Biochemist: A loop lysine stands out in this otherwise largely acidic site on RelE, a bacterial addiction module toxin.

The target sequence is: MFDLKNTKYHVQYTSRFKKEYKKVIKQGKNKEKFLEVLNKIANGEELETKYRNHKLINNNIFKDCYECHISPDWLLVYIVQDEKLVLVLFATGSHSDLFNM

The starting nanobody is: DVQLVESGGGLVQPGGSLRLSCAASGFTFSSYDMGWFRQAPGKEREFIGAINPSGSSSWYAYSEKGRFTISRDNSKNTLYLQMNSLRPEDTAVYYCAATKSPSFYPSTINYWGQGTLVTVSS

A model of the two together, with the target as the first chain:
């Protein structure tokens, strides 16, 4: 799905993420913005403040997940497995789609 | 005391190449992730790439378009950055960095070098 070269973390994704990503791309969201942010996360780079990266606290569905904003109302939910050097893309979409808002 | 000393910076024409070195002392070099950052005038310090302790795996910022290569020689306690096809936008102070953290944030870096200036100008 993604053509990233030489990243620290190996990128994996859930079936949920795959479905949701296809939906947002069909809606005209910018794939290059996503790839730029994904590369930073997959390399363990600091995300700029505009991406509003944070850990989701006390969330039963997104346990141990981080959430950031690719762009306004386009969220990415992901898990970092440091011991395995794996980055799991868990979900993506609007606030409403992900959190029933 | 820990030291990271960069060298190899200088003035180079666009399209040229430079090889930067970072000589390390005062810590167990082979047990650290090593990496390079740069800071252009008026800009934030920018991640370039990094390499794992054994040197078997390296990774790079998305903005690097395959022009830069990181390597290390653990027998010489030295980190390298090969820069090819240099452009004026590559003008910056280049910093060597060492960490045991999985993240390459400036706040997670254990040791920084003093920096070496690279100027790319016609």
């Amino acid at each position: 799905m993604f053509d990233l070269k030489n990243t620290k973390y190996h990128v994996q994704y859930t079936s949920r993420f795959k479905k949701e990503y296809k939906k947002v791309i069909k809606q005209g969201k910018n794939k290059e913005k996503f790839l730029e942010v994904l590369n930073k996360i997959a390399n363990g780079e600091e995300l700029e403040t505009k991406y509003r990266n944070h850990k989701l606290i006390n969330n039963n569905i997104f346990k141990d997940c981080y959430e950031c904003h690719i762009s306004p109302d386009w969220l990415l939910v992901y898990i970092v497995q440091d011991e395995k050097l794996v980055l799991v893309l868990f979900a993506t979409g609007s606030h409403s789609d992900l959190f029933n808002m | 005391d820990v030291q990271l000393v960069e060298s190899g910076g200088g003035l180079v024409q666009p399209g040229g190449s430079l090889r930067l070195s970072c000589a390390a002392s005062g810590f167990t070099f082979s047990s650290y992730d090593m990496g390079w950052f740069r800071q252009a005038p008026g800009k934030e310090r920018e991640f370039i790439g990094a390499i794992n302790p054994s040197g078997s795996s390296s990774w790079y910022a998305y903005s690097e378009k395959g022009r830069f290569t990181i390597s290390r020689d653990n027998s010489k306690n030295t980190l390298y950055l090969q820069m090819n096809s240099l452009r004026p936008e590559d003008t910056a102070v280049y910093y060597c960095a060492a960490t045991k953290s999985p993240s390459f944030y400036p706040s997670t870096i254990n040791y920084w070098g003093q920096g070496t200036l690279v100027t790319v100008s016609s």

How does the binder meet that lysine?

Structural biologist: Target K8 forms a salt bridge with binder D33, lies against W59 and hydrogen-bonds to the backbone of P102. Nearby, the binder's CDR3 follows the target loop from G44 to E46, while framework Y62 rests on a target helix. All these structures and binding effects are computed, and would take experiments to confirm.

Biochemist: Call the best design at each stage the template. Would the binder variant W59→Q outcompete it?

Structural biologist: No, it is predicted to lose badly. This CDR2 tryptophan lies against target T7, K8 and N43, and with glutamine no reliable binding arrangement emerges. A small amide probably cannot replace the broad ring.

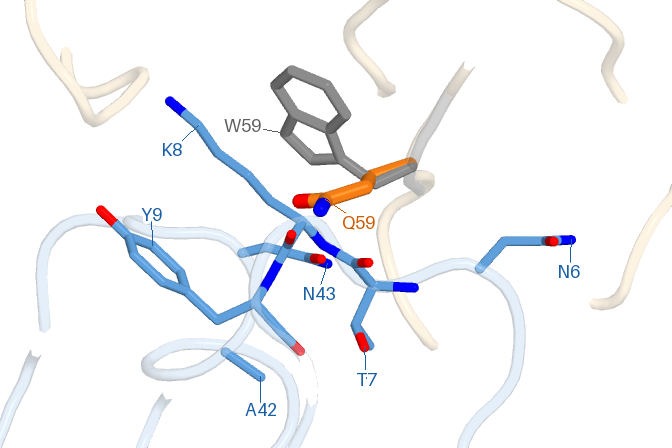
W59→Q overlaid on the template's pose, with the old side chain gray, the new one orange and target residues, including T7, K8 and N43, blue. Throughout, dashed lines are the polar contacts of just the one model drawn; the text follows the consensus of the predictions, so the two can differ.

Biochemist: What happens to affinity with Y105→F in CDR3?

Structural biologist: Predicted affinity falls sharply. The tyrosine rests on target E45 and E46, whereas the variant cannot be placed with confidence. Only the hydroxyl is removed, which suggests that a polar tip suits this acidic loop in this template, though no specific hydrogen bond accounts for it.

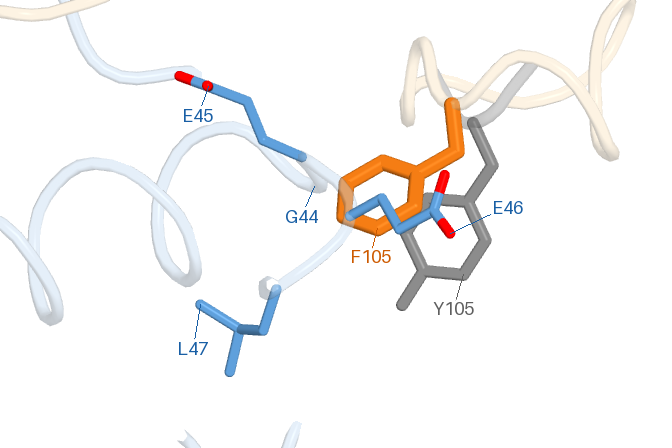
Y105→F overlaid on the template's pose, beside target G44, E45, E46 and L47.

Biochemist: Is binding stronger or weaker with P106→R?

Structural biologist: Stronger, by prediction. The CDR3 proline only grazes target E46, while arginine makes both a salt bridge and a backbone hydrogen bond to it. Either the positive charge or the backbone NH, which proline lacks, could help. This variant becomes the template.

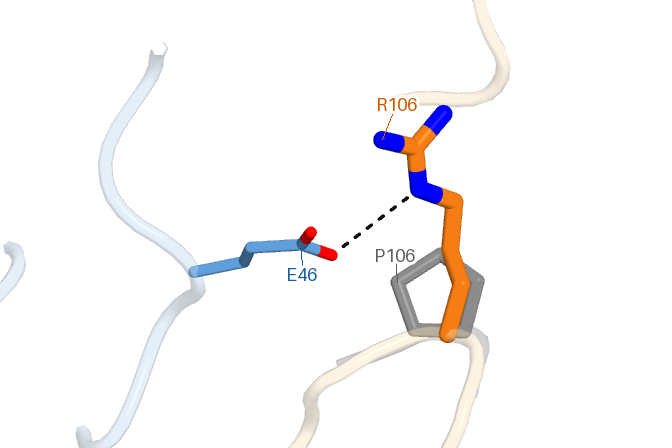
P106→R beside target E46.

Biochemist: True or false: combining P102→M, Y105→D and R106→V strengthens binding.

Structural biologist: False; modelled binding gets far weaker, with no dependable complex. In the template, these positions touch target K8, D82, E45 and E46. Adding an acid near the glutamates while removing arginine is plausibly unfavorable, but no single substitution can be blamed.

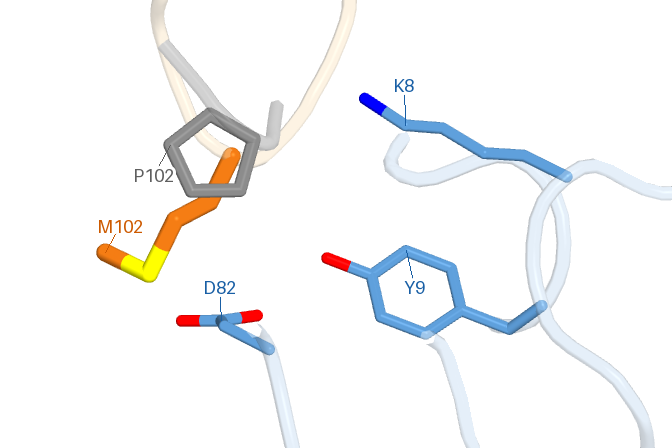
P102→M overlaid on the template's pose, near target K8, Y9 and D82.

Biochemist: How does K100→T alter the interaction?

Structural biologist: It leaves the predicted interaction essentially unaltered. Although this position is in CDR3, neither lysine nor threonine keeps in contact with the target. The template retains K100.

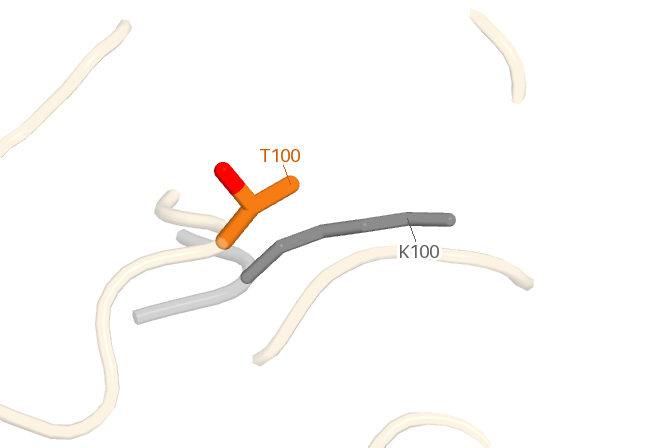
K100→T, with no target residue close enough to draw.

Biochemist: Would W59→L outcompete the template?

Structural biologist: No, it is expected to lose heavily. The tryptophan's fit against target T7, K8 and N43 gives way to an uncertain placement. Since leucine fails as glutamine does, hydrophobicity alone seems insufficient, and the large flat surface probably matters.

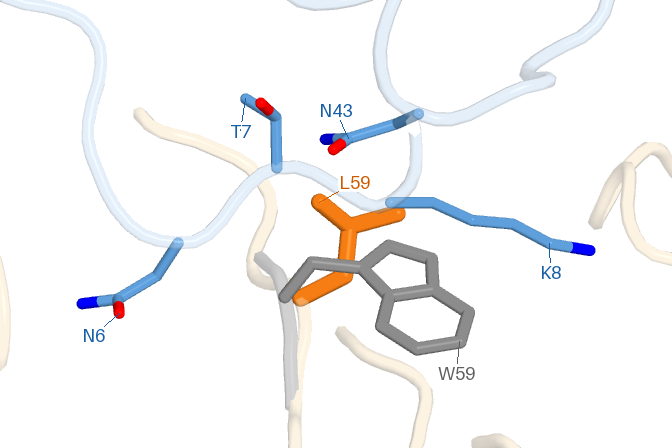
W59→L overlaid on the template's pose, near target N6, T7, K8 and N43.

Biochemist: What happens to affinity when S58→Y, W59→E and S101→D come together?

Structural biologist: Computed affinity drops steeply, and no convincing complex forms. In the template, S58 just brushes target N6, and S101 just brushes target K8. Losing the tryptophan's packing could be enough, given its other replacements, but the three effects are not separated here.

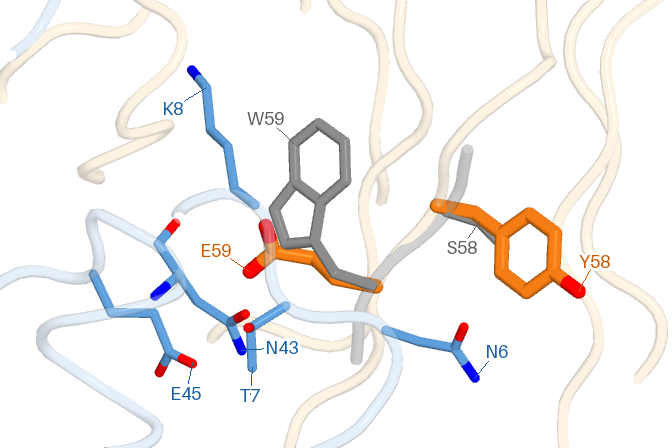
W59→E and S58→Y overlaid on the template's pose, near target N6, T7, K8 and N43.

Biochemist: Pick the word for S103→R, Y105→P and R106→K together: stronger or weaker?

Structural biologist: Stronger, in the predictions. Serine 103 hardly reaches target K8 and G44, whereas arginine lies against target G44 and V80 and forms a salt bridge with D82. Proline 105 touches target E46 but gives up E45, and lysine 106 preserves arginine's bonds to E46. The new charge pair is a plausible contributor, though it is not isolated. All three substitutions enter the template.

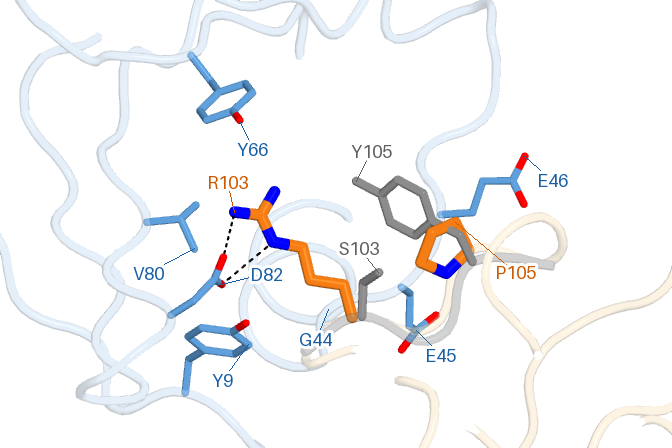
S103→R and Y105→P among target G44, E45, E46, V80 and D82.

Biochemist: True or false: P102→Y strengthens binding.

Structural biologist: False; predicted binding is essentially unchanged. Tyrosine keeps the backbone hydrogen bond to target K8 and the contact with D82. It also reaches target E83, without evident benefit, so proline stays.

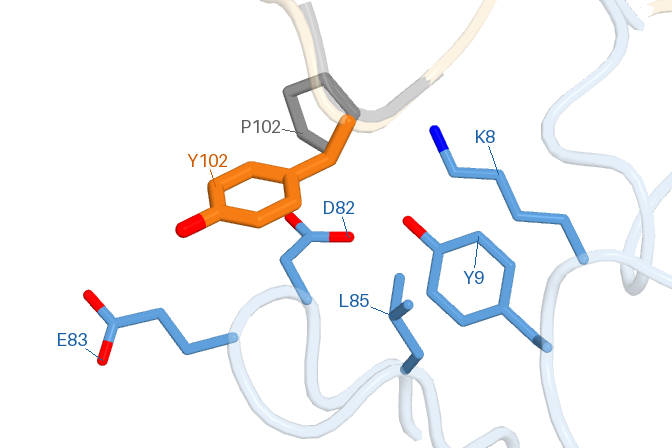
P102→Y near target K8, D82 and E83.

Biochemist: How does S58→Q affect the interaction?

Structural biologist: The modelled interaction stays about the same. Both residues only skim target N6 from CDR2, so the longer side chain finds no new partner. Serine remains.

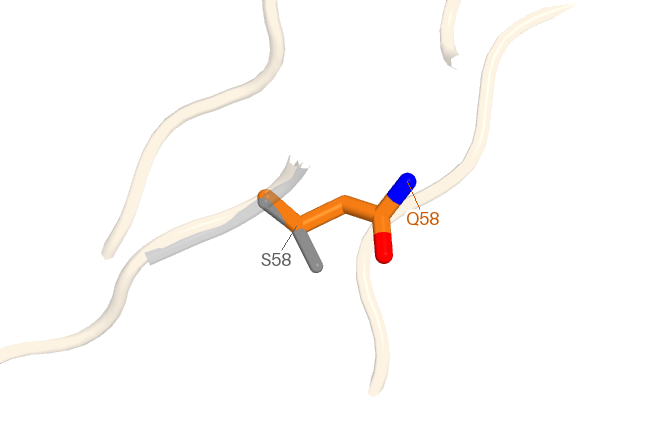
S58→Q, with no target residue near enough to show.

Biochemist: Would R103→D outcompete the template?

Structural biologist: No, it is predicted to lose by a wide margin. Arginine contacts target G44 and V80 and pairs with D82, while the aspartate variant has no trustworthy placement. Shortening the side chain and facing one acid toward another probably both hurt.

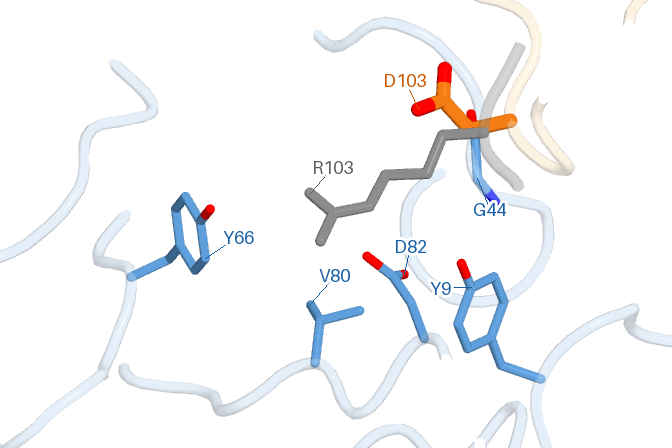
R103→D overlaid on the template's pose, near target G44, V80 and D82.

Biochemist: What does S31→T in CDR1 do to affinity?

Structural biologist: Predicted affinity holds steady. Neither residue makes lasting contact with the target, so the extra methyl group apparently has nothing to engage. The template is unchanged.

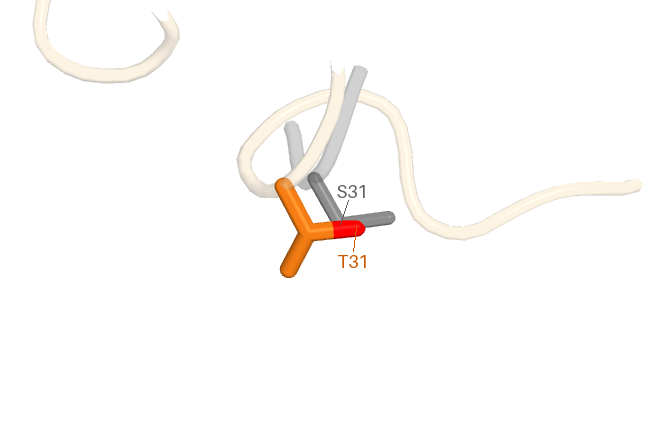
S31→T, with no target residue within drawing range.

Biochemist: Stronger or weaker with P102→R, R103→L and F104→H?

Structural biologist: Far weaker, as modelled, with no well-defined complex. In the template, this CDR3 stretch bonds through its backbone to target K8 and G44, and pairs with target D82. Leucine cannot keep that salt bridge, but the neighboring substitutions may contribute too.

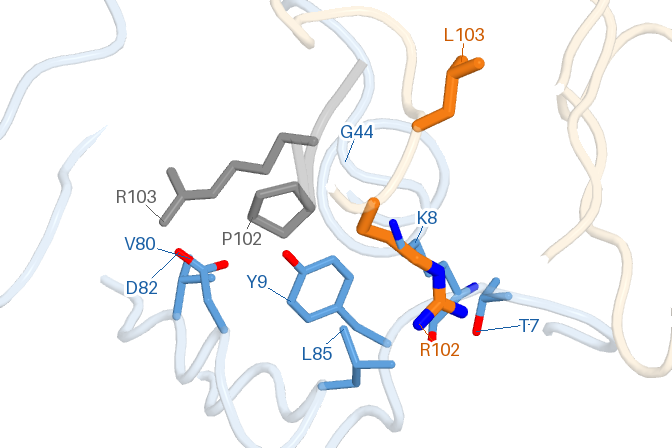
P102→R and R103→L overlaid on the template's pose, near target K8, G44, V80 and D82.

Biochemist: True or false: P105→Y strengthens binding.

Structural biologist: True, predicted binding improves. Proline touches only target E46, while the restored tyrosine covers E45 as well. CDR2 also gains hydrogen bonds, from S57 and the S58 backbone to target N6, and from W59 to the backbone of target N43. These gains seem to outweigh binder R103 leaving target G44 and binder K106 losing its salt bridge to target E46. This is the new template.

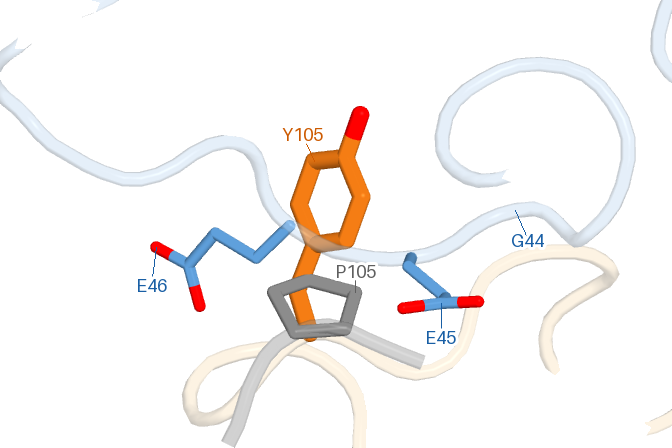
P105→Y beside target G44, E45 and E46.

Biochemist: How does P102→A change the interaction?

Structural biologist: The computed interaction is much the same. Alanine preserves the backbone hydrogen bond to target K8 and still rests against D82, so the proline ring appears dispensable. With nothing gained, the template keeps P102.

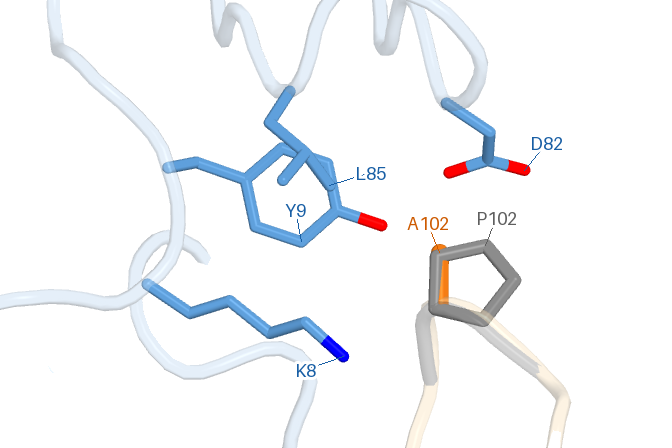
P102→A near target K8, Y9, D82 and L85.

Biochemist: Would P102→I outcompete the template?

Structural biologist: No, it is expected to lose. Isoleucine keeps proline's contacts and adds target L85, while binder R103 gains a hydrogen bond to target Y9. However, binder S57, S58 and W59 lose their hydrogen bonds to target N6 and N43. Size alone is an unlikely cause, since tyrosine is tolerated in an earlier template. Perhaps branching next to the backbone shifts how the binder sits.

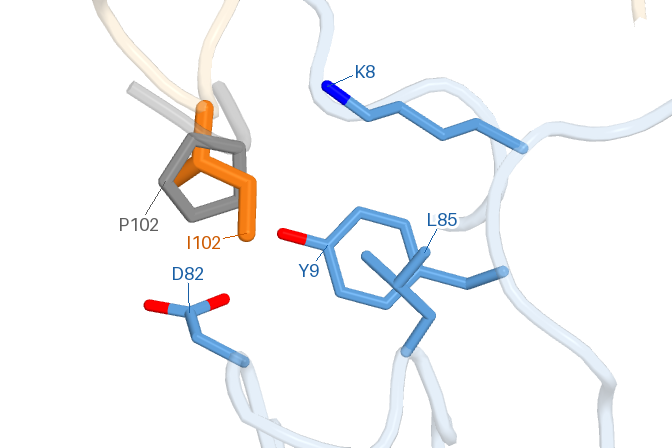
P102→I near target K8, Y9, D82 and L85.

Biochemist: What happens to affinity with S54→E, S58→T and T108→L?

Structural biologist: It holds about level in the predictions. Binder positions 54 and 108 have no persistent target contact before or after. Threonine 58 only grazes target N6, and the hydrogen bonds to it from binder positions 57 and 58 disappear, which suggests they are not decisive alone. The template stays.

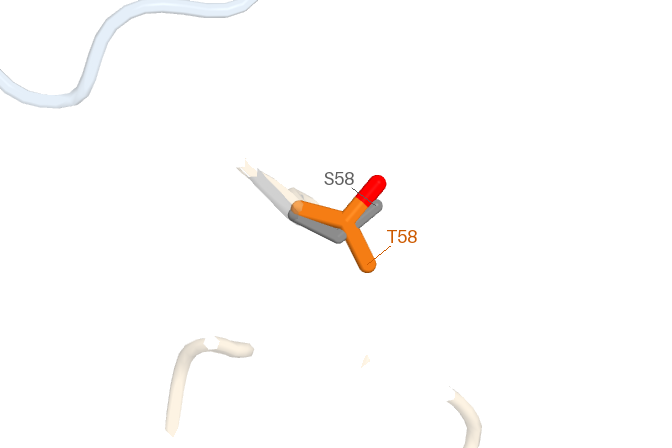
S58→T, with no target residue close enough to appear.

Biochemist: Stronger or weaker with P53→K, S56→N and Y105→R?

Structural biologist: Weaker, by prediction. Binder positions 53 and 56 make no steady contact either way. Arginine 105 touches target E46 but loses E45, and forms no salt bridge. Binder R103 regains target G44, but S57, S58 and W59 lose their hydrogen bonds to the target. The resemblance to proline at 105 points toward the missing tyrosine, although the CDR2 substitutions cannot be excluded.

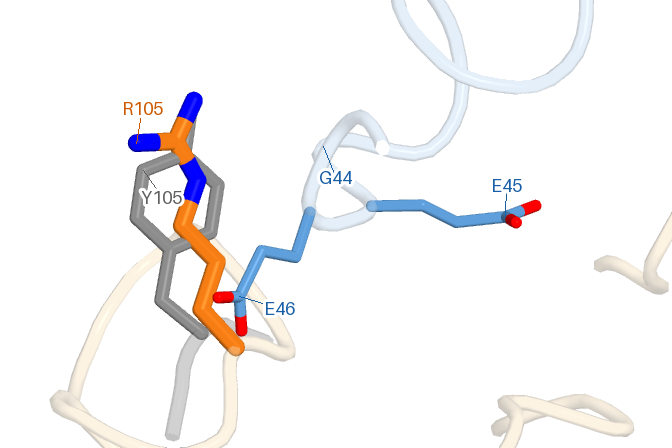
Y105→R beside target G44, E45 and E46.

Biochemist: Which design comes out best overall?

Structural biologist: The template produced by P105→Y. It differs from the start by S103→R and P106→K, has a confidently modelled interface and is predicted to bind far better.

Its sequence is: DVQLVESGGGLVQPGGSLRLSCAASGFTFSSYDMGWFRQAPGKEREFIGAINPSGSSSWYAYSEKGRFTISRDNSKNTLYLQMNSLRPEDTAVYYCAATKSPRFYKSTINYWGQGTLVTVSS

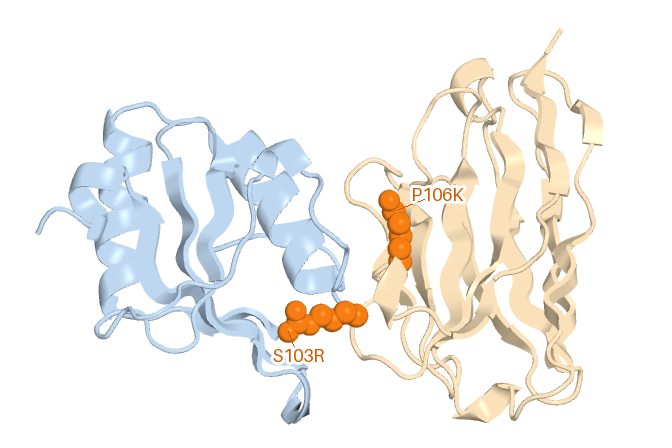
The whole final complex, with the target pale blue, the binder pale orange and the side chains that differ from the start as orange spheres.

Biochemist: So what does this target want from a binder?

Structural biologist: The predictions favor tryptophan at 59 against target T7, K8 and N43, tyrosine at 105 across target E45 and E46, and arginine at 103 reaching target D82. At 106 they favor arginine over proline, with lysine also fitting; the backbone hydrogen bond to target E46 persists in the best design, though the salt bridge does not. Position 102 bonds through its backbone and accepts proline, alanine or tyrosine.

Binder D33, F47, Y60, Y62 and F104 also contribute contacts, but none is varied alone, so their preferences remain open. The substitutions at 31, 58 and 100 make little difference when introduced singly.

The predictions disfavor smaller replacements for W59, an acid at 103, isoleucine at 102, and phenylalanine or proline in place of Y105. Even on this acidic surface, positive charge appears useful mainly where it can reach a particular partner.